The binder covers a surface built from two stretches of the Jonesia flagellar protein FliJ: a loop and helix near the N terminus, and a helical segment much later in the chain. Leucines and prolines lie there alongside positively charged side chains.

Target sequence: MAKRFPLMPLLRMRETAEQKAAQELARARERAARERAREVRATQSLGDHEFDQLLTETQWRSALASRASLQGLLAESKAARELAEHEADVTHAHWAVAKQQVAGVEKLRDRHEEREAVEEAKAEQNVLDELGAQAHMRRNLTRSPEVPDGD

The starting design, a 90-residue minibinder: MSRARIRRIIRAFRRFRRLLRRLSRLIRSPDRERNRDRIEELIEELSERAAEINEELEDSGDPDLERRFQRLPDDFLDVVIEYQRLEDAA

Folding the sequences together gives this model.
């Protein structure tokens, strides 16, 4: 019977940490996607803002104020998108470390399983050798004493 | 975080280090093969204690204690890697 991998509790601990980091990464990527979509909308709103050549001075002054507001909103959305993408990059790095830590213990598990397979194969060969010896002994025990016919 | 909880975690760190030093001594002893069952019991015990300490630290949220703990599992794995290398050579 193969021995149990003694680092299983540590492996489970690191697997849970990797799963948690993966969830944090997924959430950070969702936030970055939302901020990217918000920036696209802000860009479109500014691009759709056009001046009519026939505007009165009051209308023209109001249109300039609206454009300045839209430019401010675009600048804010760019900063938010950049921050969210940076946070996703940081979270991805944390996940990568957690994944490497799982892989490190998994390599020890793989070597443990390889060693146990070798020991099991040795034990099976010893059983097969024992059965061969028992079969040989049974043949000898079932033979009647032989009377030599010729010298 | 309560003082009692902090003291419990620090005691757990000290016990972990004590057991790790014992494991290191057993692995390097001329009697390593004779003590193989004890060595593997210690490895499993240290693995369980690392998981328990990690749960306590997650509940505590104390970044200084978490930083101190990060090093302990790596030190433990270094010792296990050395043990496995010695077993492969045998």
């Amino acid at each position: 019977m193969a021995k149990r991998f003694p680092l299983m509790p540590l492996l489970r601990m690191r697997e849970t940490a990797e799963q948690k980091a993966a969830q944090e990464l997924a959430r950070a990527r969702e936030r970055a996607a939302r901020e990217r979509a918000r920036e696209v909308r802000a860009t479109q709103s500014l691009g759709d803002h056009e001046f009519d050549q026939l505007l009165t001075e009051t209308q023209w002054r109001s249109a300039l104020a609206s454009r300045a507001s839209l430019q401010g909103l675009l600048a804010e959305s760019k900063a938010a998108r950049e921050l969210a993408e940076h946070e996703a990059d940081v979270t991805h790095a944390h996940w990568a470390v957690a994944k490497q830590q799982v892989a490190g213990v998994e390599k020890l598990r793989d070597r443990h399983e390889e060693r146990e397979a070798v020991e099991e194969a040795k034990a099976e060969q010893n059983v097969l050798d024992e059965l061969g010896a028992q079969a040989h002994m049974r043949r000898n025990l079932t033979r009647s004493p032989e009377v030599p016919d010729g010298d | 975080m309560s003082r009692a909880r902090i003291r419990r975690i620090i005691r757990a760190f000290r016990r972990f280090r004590r057991l790790l030093r014992r494991l290191s001594r057993l692995i390097r002893s001329p009697d390593r093969e004779r003590n193989r069952d004890r060595i593997e019991e210690l490895i499993e015990e240290l693995s369980e204690r690392a998981a328990e300490i990690n749960e306590e630290l997650e509940d505590s949220g104390d970044p200084d204690l978490e930083r101190r703990f990060q090093r302990l599992p790596d030190d433990f794995l270094d010792v296990v890697i050395e043990y496995q290398r010695l077993e492969d050579a045998a």

All structures and effects on binding here are computed, and none has been tested by experiment. Each trial alters the incumbent, the best design so far.

## Trial 1

A51V+Q84N would impair recognition of the target. True? True, recognition is predicted to suffer. On binder helix 2, valine rests against target P9 and M13, which alanine only grazes. On helix 3, glutamine's light touch on target L108 and R111 gives way to an asparagine that meets R111 and hydrogen-bonds to target R115. These closer contacts do not explain the loss. The starting design stays.

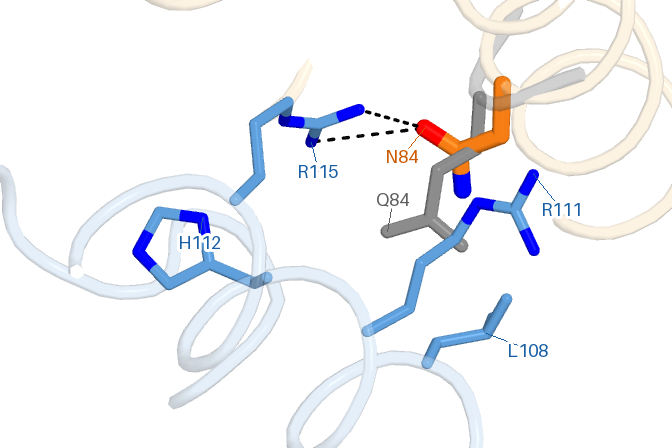
Q84N is shown beside target L108, R111, H112 and R115, with the old side chain gray, the new one orange and target residues blue. Each close-up shows one of several predicted models, with close polar atoms joined by dashes; a bond that most other predictions lack is treated as absent in the text.

## Trial 2

Before we order I43Y+V80L, does it hurt binding? Yes, predicted binding suffers badly. In the incumbent, binder I43 lies against target P6 and L7, and binder V80 meets that same leucine from helix 3. The variant cannot be placed reliably on the target and is dropped. Both replacements are larger, so crowding is a plausible cause.

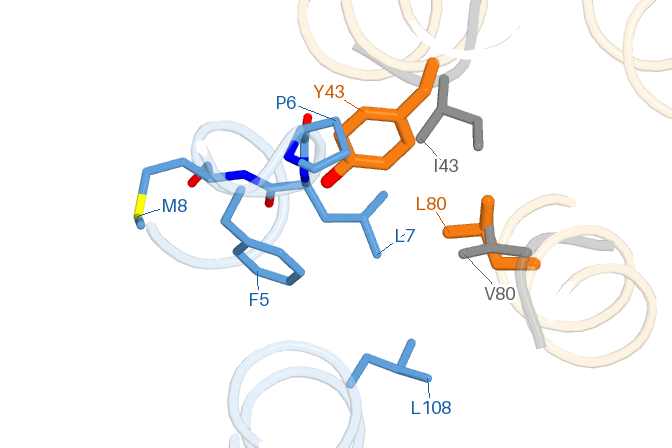
I43Y+V80L is laid onto the earlier design's pose, near target P6, L7 and L108.

## Trial 3

How does I43Y+E44Y bind compared with the incumbent? More weakly, by prediction, so it is discarded. Binder Y43 keeps the contacts with target P6 and L7, so tyrosine can be accommodated here. Binder Y44 lies against target P6 and P9 but, being uncharged, gives up glutamate's salt bridge to target R4. Contact with target L108 passes from binder I81 to V80. Either change could be responsible.

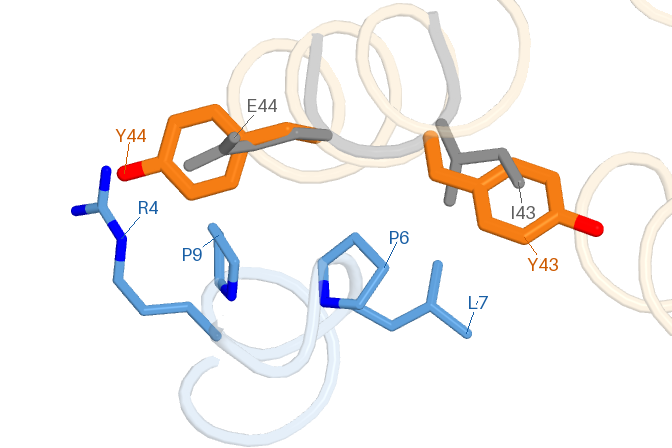
I43Y+E44Y appears with target R4, P6, L7 and P9.

## Trial 4

Would you expect N54Q+D88T to help the binder engage? No, it is expected to hinder engagement. The longer amide at binder position 54 still touches target M13, while T88 on helix 3 loses aspartate's salt bridge to target R111 and finds no steady partner. That lost charge pair seems the likelier cause. The incumbent stands.

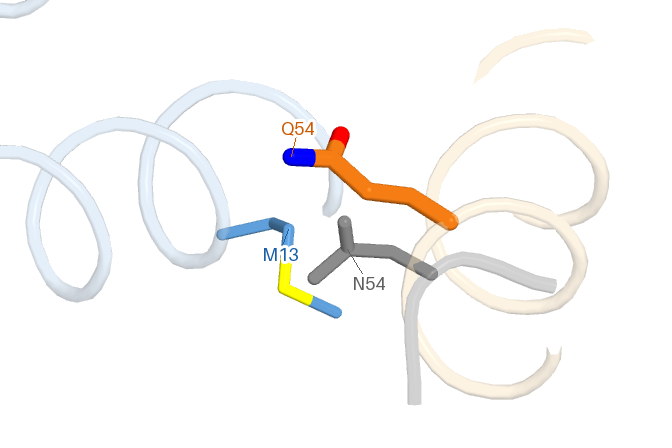
N54Q is shown next to target M13.

## Trial 5

If the incumbent acquires E48R+R85D, which way does binding move? Upward, the prediction says. Binder R48 rests on target P9 as glutamate did. Binder R85 has no lasting contact, whereas D85 forms a salt bridge with target R111. Binder Q84 also gains a hydrogen bond to that arginine, and binder E87 reaches target R115. An acid probably suits this positive patch better, though neither change is tested alone. Both are carried forward.

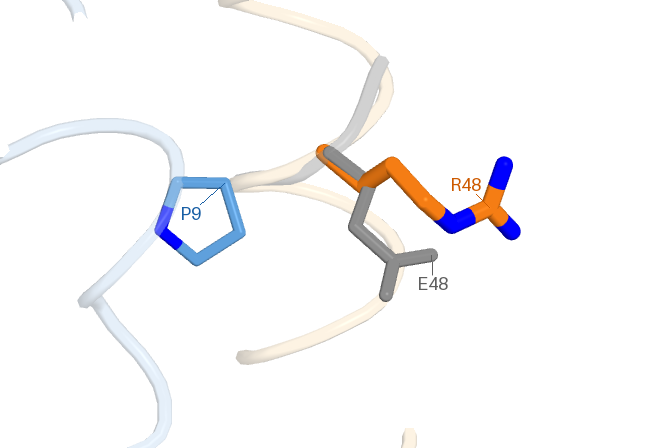
E48R is shown next to target P9.

## Trial 6

Is I43F+S47A enhancing, neutral or detrimental for affinity? Detrimental, as modelled, and the pair is dropped. Binder F43 still covers target P6 and L7. Binder A47 still touches target L7 and P9, but lacks the hydroxyl with which serine hydrogen-bonds to the backbone of target L7 and L10. Binder R48 also leaves target P9. Losing the backbone bonds may matter, as may adding the ring.

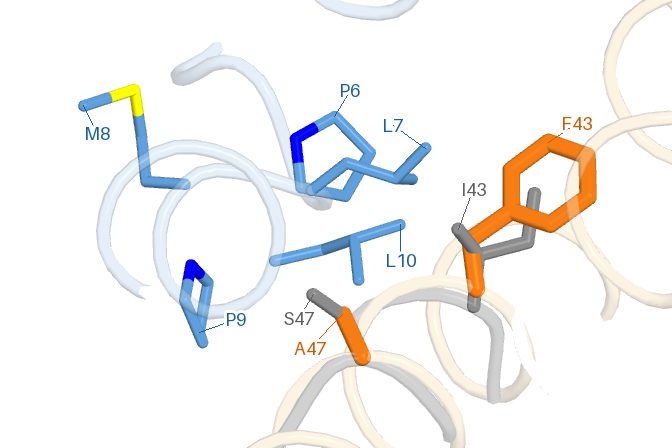
I43F+S47A appears with target P6, L7, P9 and L10.

## Trial 7

Is it true that S47I+F76E would impair recognition? Yes, the predicted damage is severe, and no dependable bound arrangement emerges. Isoleucine cannot supply serine's hydrogen bonds to the target backbone. On binder helix 3, glutamate puts a charge where F76 lies against the oily target L7 and L10. Either mismatch could account for the result. The incumbent remains.

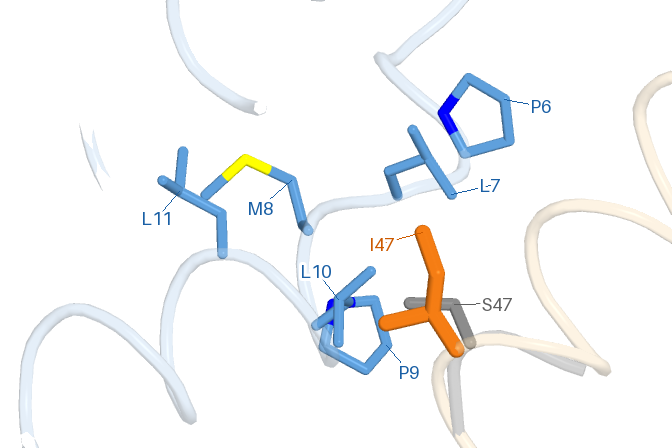
S47I is overlaid on the earlier design's pose, beside target P6 through L11.

## Trial 8

Before I43F+S47Y goes on the order sheet, does it hurt binding? Yes, greatly, according to the prediction. The variant finds no convincing position and is rejected. Two rings replace binder I43 and S47, which both touch target L7. Since serine sits within hydrogen-bonding reach of the target backbone, there is probably little room for tyrosine.

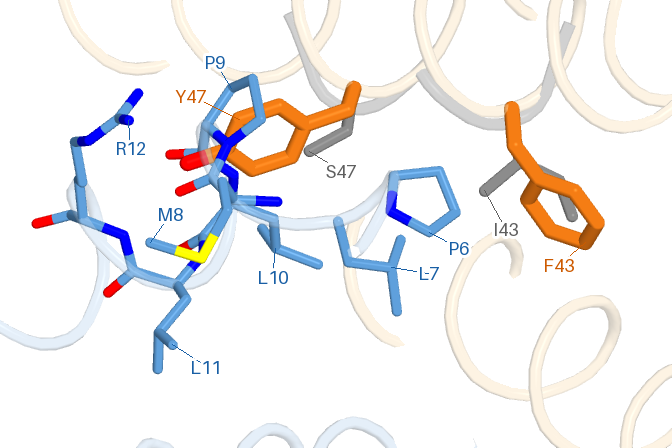
I43F+S47Y is laid onto the earlier design's pose, along target P6 through R12.

## Trial 9

How does E40Y+I43M compare with the incumbent? It is predicted to bind more tightly. On helix 2, binder E40's salt bridge to target K3 gives way to a tyrosine that lies against target K3, P6 and H112 and hydrogen-bonds to the histidine. Binder M43 keeps target P6 but releases L7.

Elsewhere, binder R36 pairs with target E116 and binder V80 meets target L108, while the links from binder E44 to target R4 and from binder Q84's side chain to target R111 disappear. A ring spanning both target stretches may outweigh those losses, though flexible methionine may contribute too. Both changes join the incumbent.

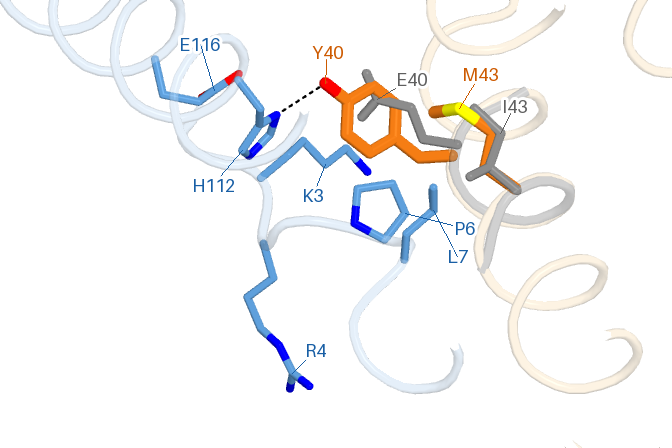
E40Y+I43M appears with target K3, P6, L7, H112 and E116.

## Trial 10

Would you expect Y40F+E87A to help? No, modelled engagement seems unaffected. Binder F40 keeps the ring's contacts but loses the hydrogen bond to target H112. Binder A87 loses the salt bridge to target R115, yet still touches it and bonds to it through the backbone. Both lost interactions therefore look dispensable. With no gain, the incumbent stays.

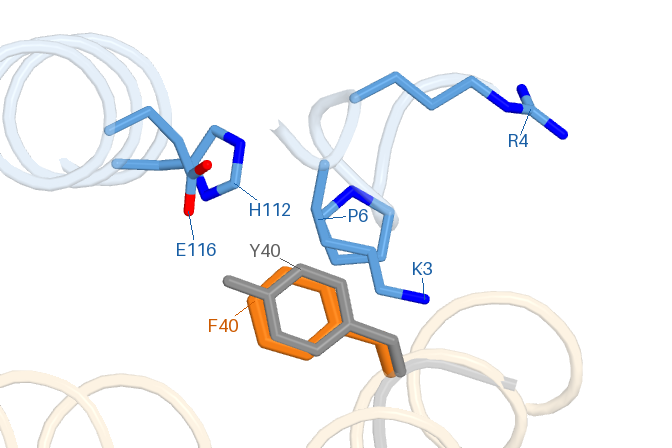
Y40F is shown among target K3, P6, H112 and E116.

## Trial 11

Suppose the incumbent acquires A51R+E87K: where does binding go? Sharply downward in the prediction, with no trustworthy complex, so the pair is discarded. Binder A51 nestles against target P9 and M13, where arginine may not fit. Lysine at binder position 87 would turn attraction to target R115 into repulsion. The two effects cannot be separated here.

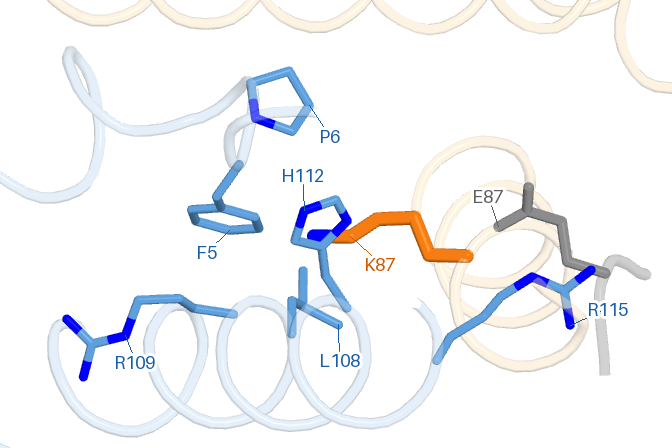
E87K is overlaid on the earlier design's pose, near target L108, H112 and R115.

## Trial 12

How would you classify E52A+Q84Y: enhancing, neutral or detrimental? Neutral for predicted affinity, and it is not kept. Binder position 52 has no steady target partner either way. Binder Y84 gives up glutamine's packing and hydrogen bond with target L108, keeps target R111, and spreads onto H112 and R115. It looks like an even exchange.

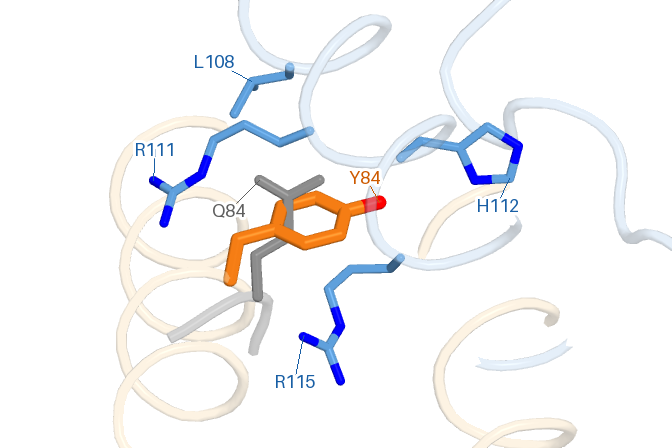
Q84Y appears with target L108, R111, H112 and R115.

## Trial 13

R36D+Q84Y would impair recognition. True? Not true; predicted recognition holds steady. Reversing the charge at position 36 on binder helix 2 exchanges target K3 and E116 for a salt bridge to target R115. Binder Y84 shifts contacts as before. Target R115 also gains a hydrogen bond from binder Y83 and loses its packing with binder E87. Having both charges nearby may make this site forgiving. The incumbent is unchanged.

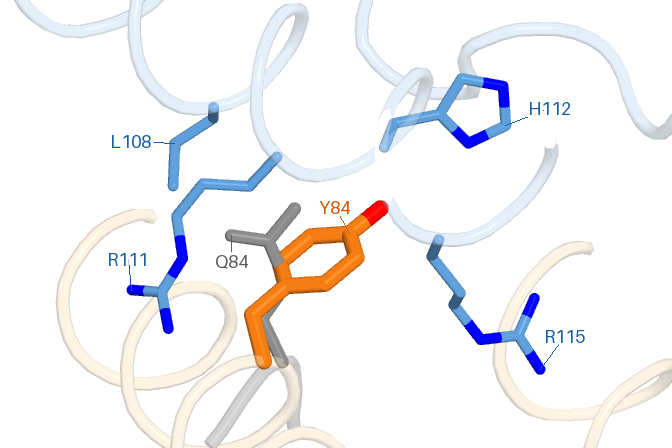
Q84Y is drawn against target L108, R111, H112 and R115.

## Trial 14

If we order E44A+N54G, does binding suffer? No, the computed effect is essentially neutral. Binder A44 still touches target P6. Glycine at binder position 54 loses target M13, while binder E58 gains a salt bridge to target K20. Either the trimmed side chains contribute little or the new pair compensates. Neither change is adopted.

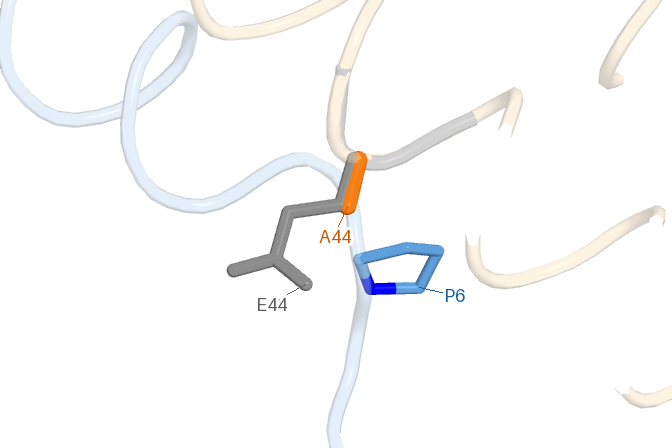
E44A is shown next to target P6.

## Trial 15

How does R36D+V80L bind relative to the incumbent? Far more weakly, by prediction, and it is rejected. Binder D36 now forms its salt bridge with target K3, where arginine paired with target E116. Binder L80 touches target L7 and L108 as valine does, but binder I81 loses L108, while binder Q84 gains a hydrogen bond to target R111. Because R36D is tolerated in trial 13, suspicion falls on leucine's bulk, although the contacts hardly explain so large a drop.

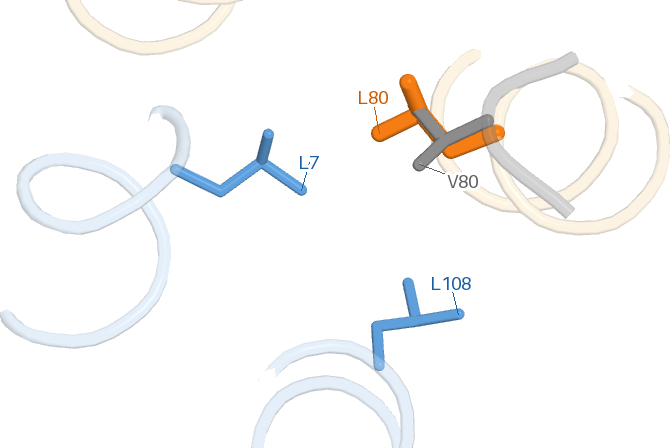
V80L appears with target L7 and L108.

## Trial 16

Would you expect Y83F+Q84Y to help engagement? No, the prediction is about level. Binder position 83 has no steady contact with either ring. Binder Y84 again trades target L108 for H112 and R115, now also hydrogen-bonding to the histidine. Binder Y40 bonds to target E116, and binder R36 touches target E119, but binder E87 approaches that same acid, perhaps offsetting the gains. The incumbent holds.

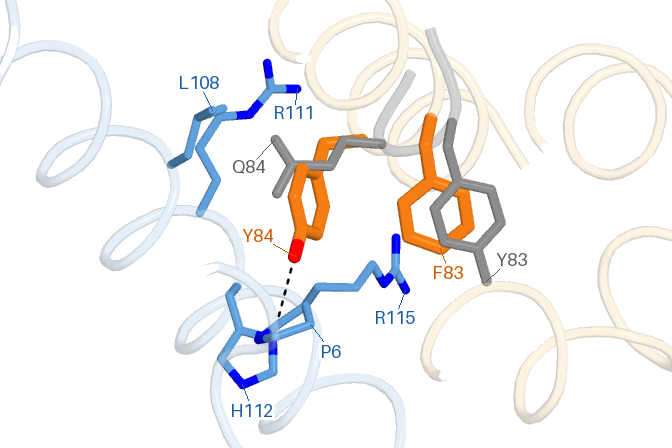
Y83F+Q84Y is shown with target P6, L108, R111, H112 and R115.

## What does this surface ask of a binder?

The best design overall comes from trial 9 and carries E40Y+I43M+E48R+R85D: MSRARIRRIIRAFRRFRRLLRRLSRLIRSPDRERNRDRIYELMEELSRRAAEINEELEDSGDPDLERRFQRLPDDFLDVVIEYQDLEDAA

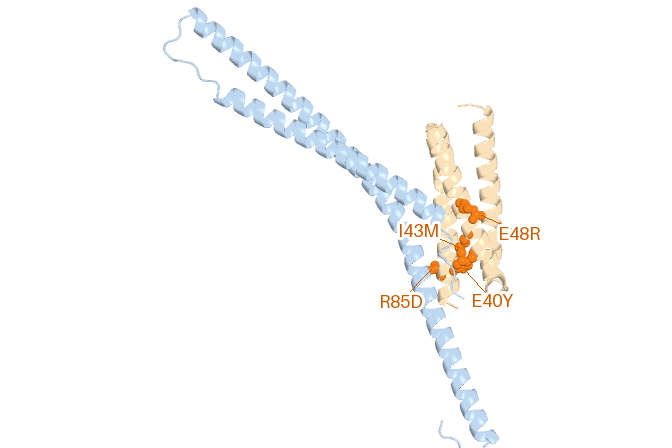
The whole final complex is shown, target pale blue and binder pale orange, with orange spheres marking side chains that differ from the start.

The predictions favor a hydrophobic center, with binder F76, L77, V80 and I81 covering target L7, L10, V105 and L108. On binder helix 2, they favor an aromatic ring at 40 spanning target K3, P6 and H112, together with methionine at 43, serine at 47 to bond with the target backbone, and a small residue at 51. On helix 3, they favor acids at 85 and 88 facing target R111.

Binder positions 36, 44, 54, 84 and 87 tolerate some substitutions. The changes to avoid are rings at 43, replacement of S47, extra bulk at 51 or 80, charge at 76, lysine at 87 and loss of the acid at 88. Each appears only in variants predicted to bind more weakly, though always with a second change, so individual blame remains an inference.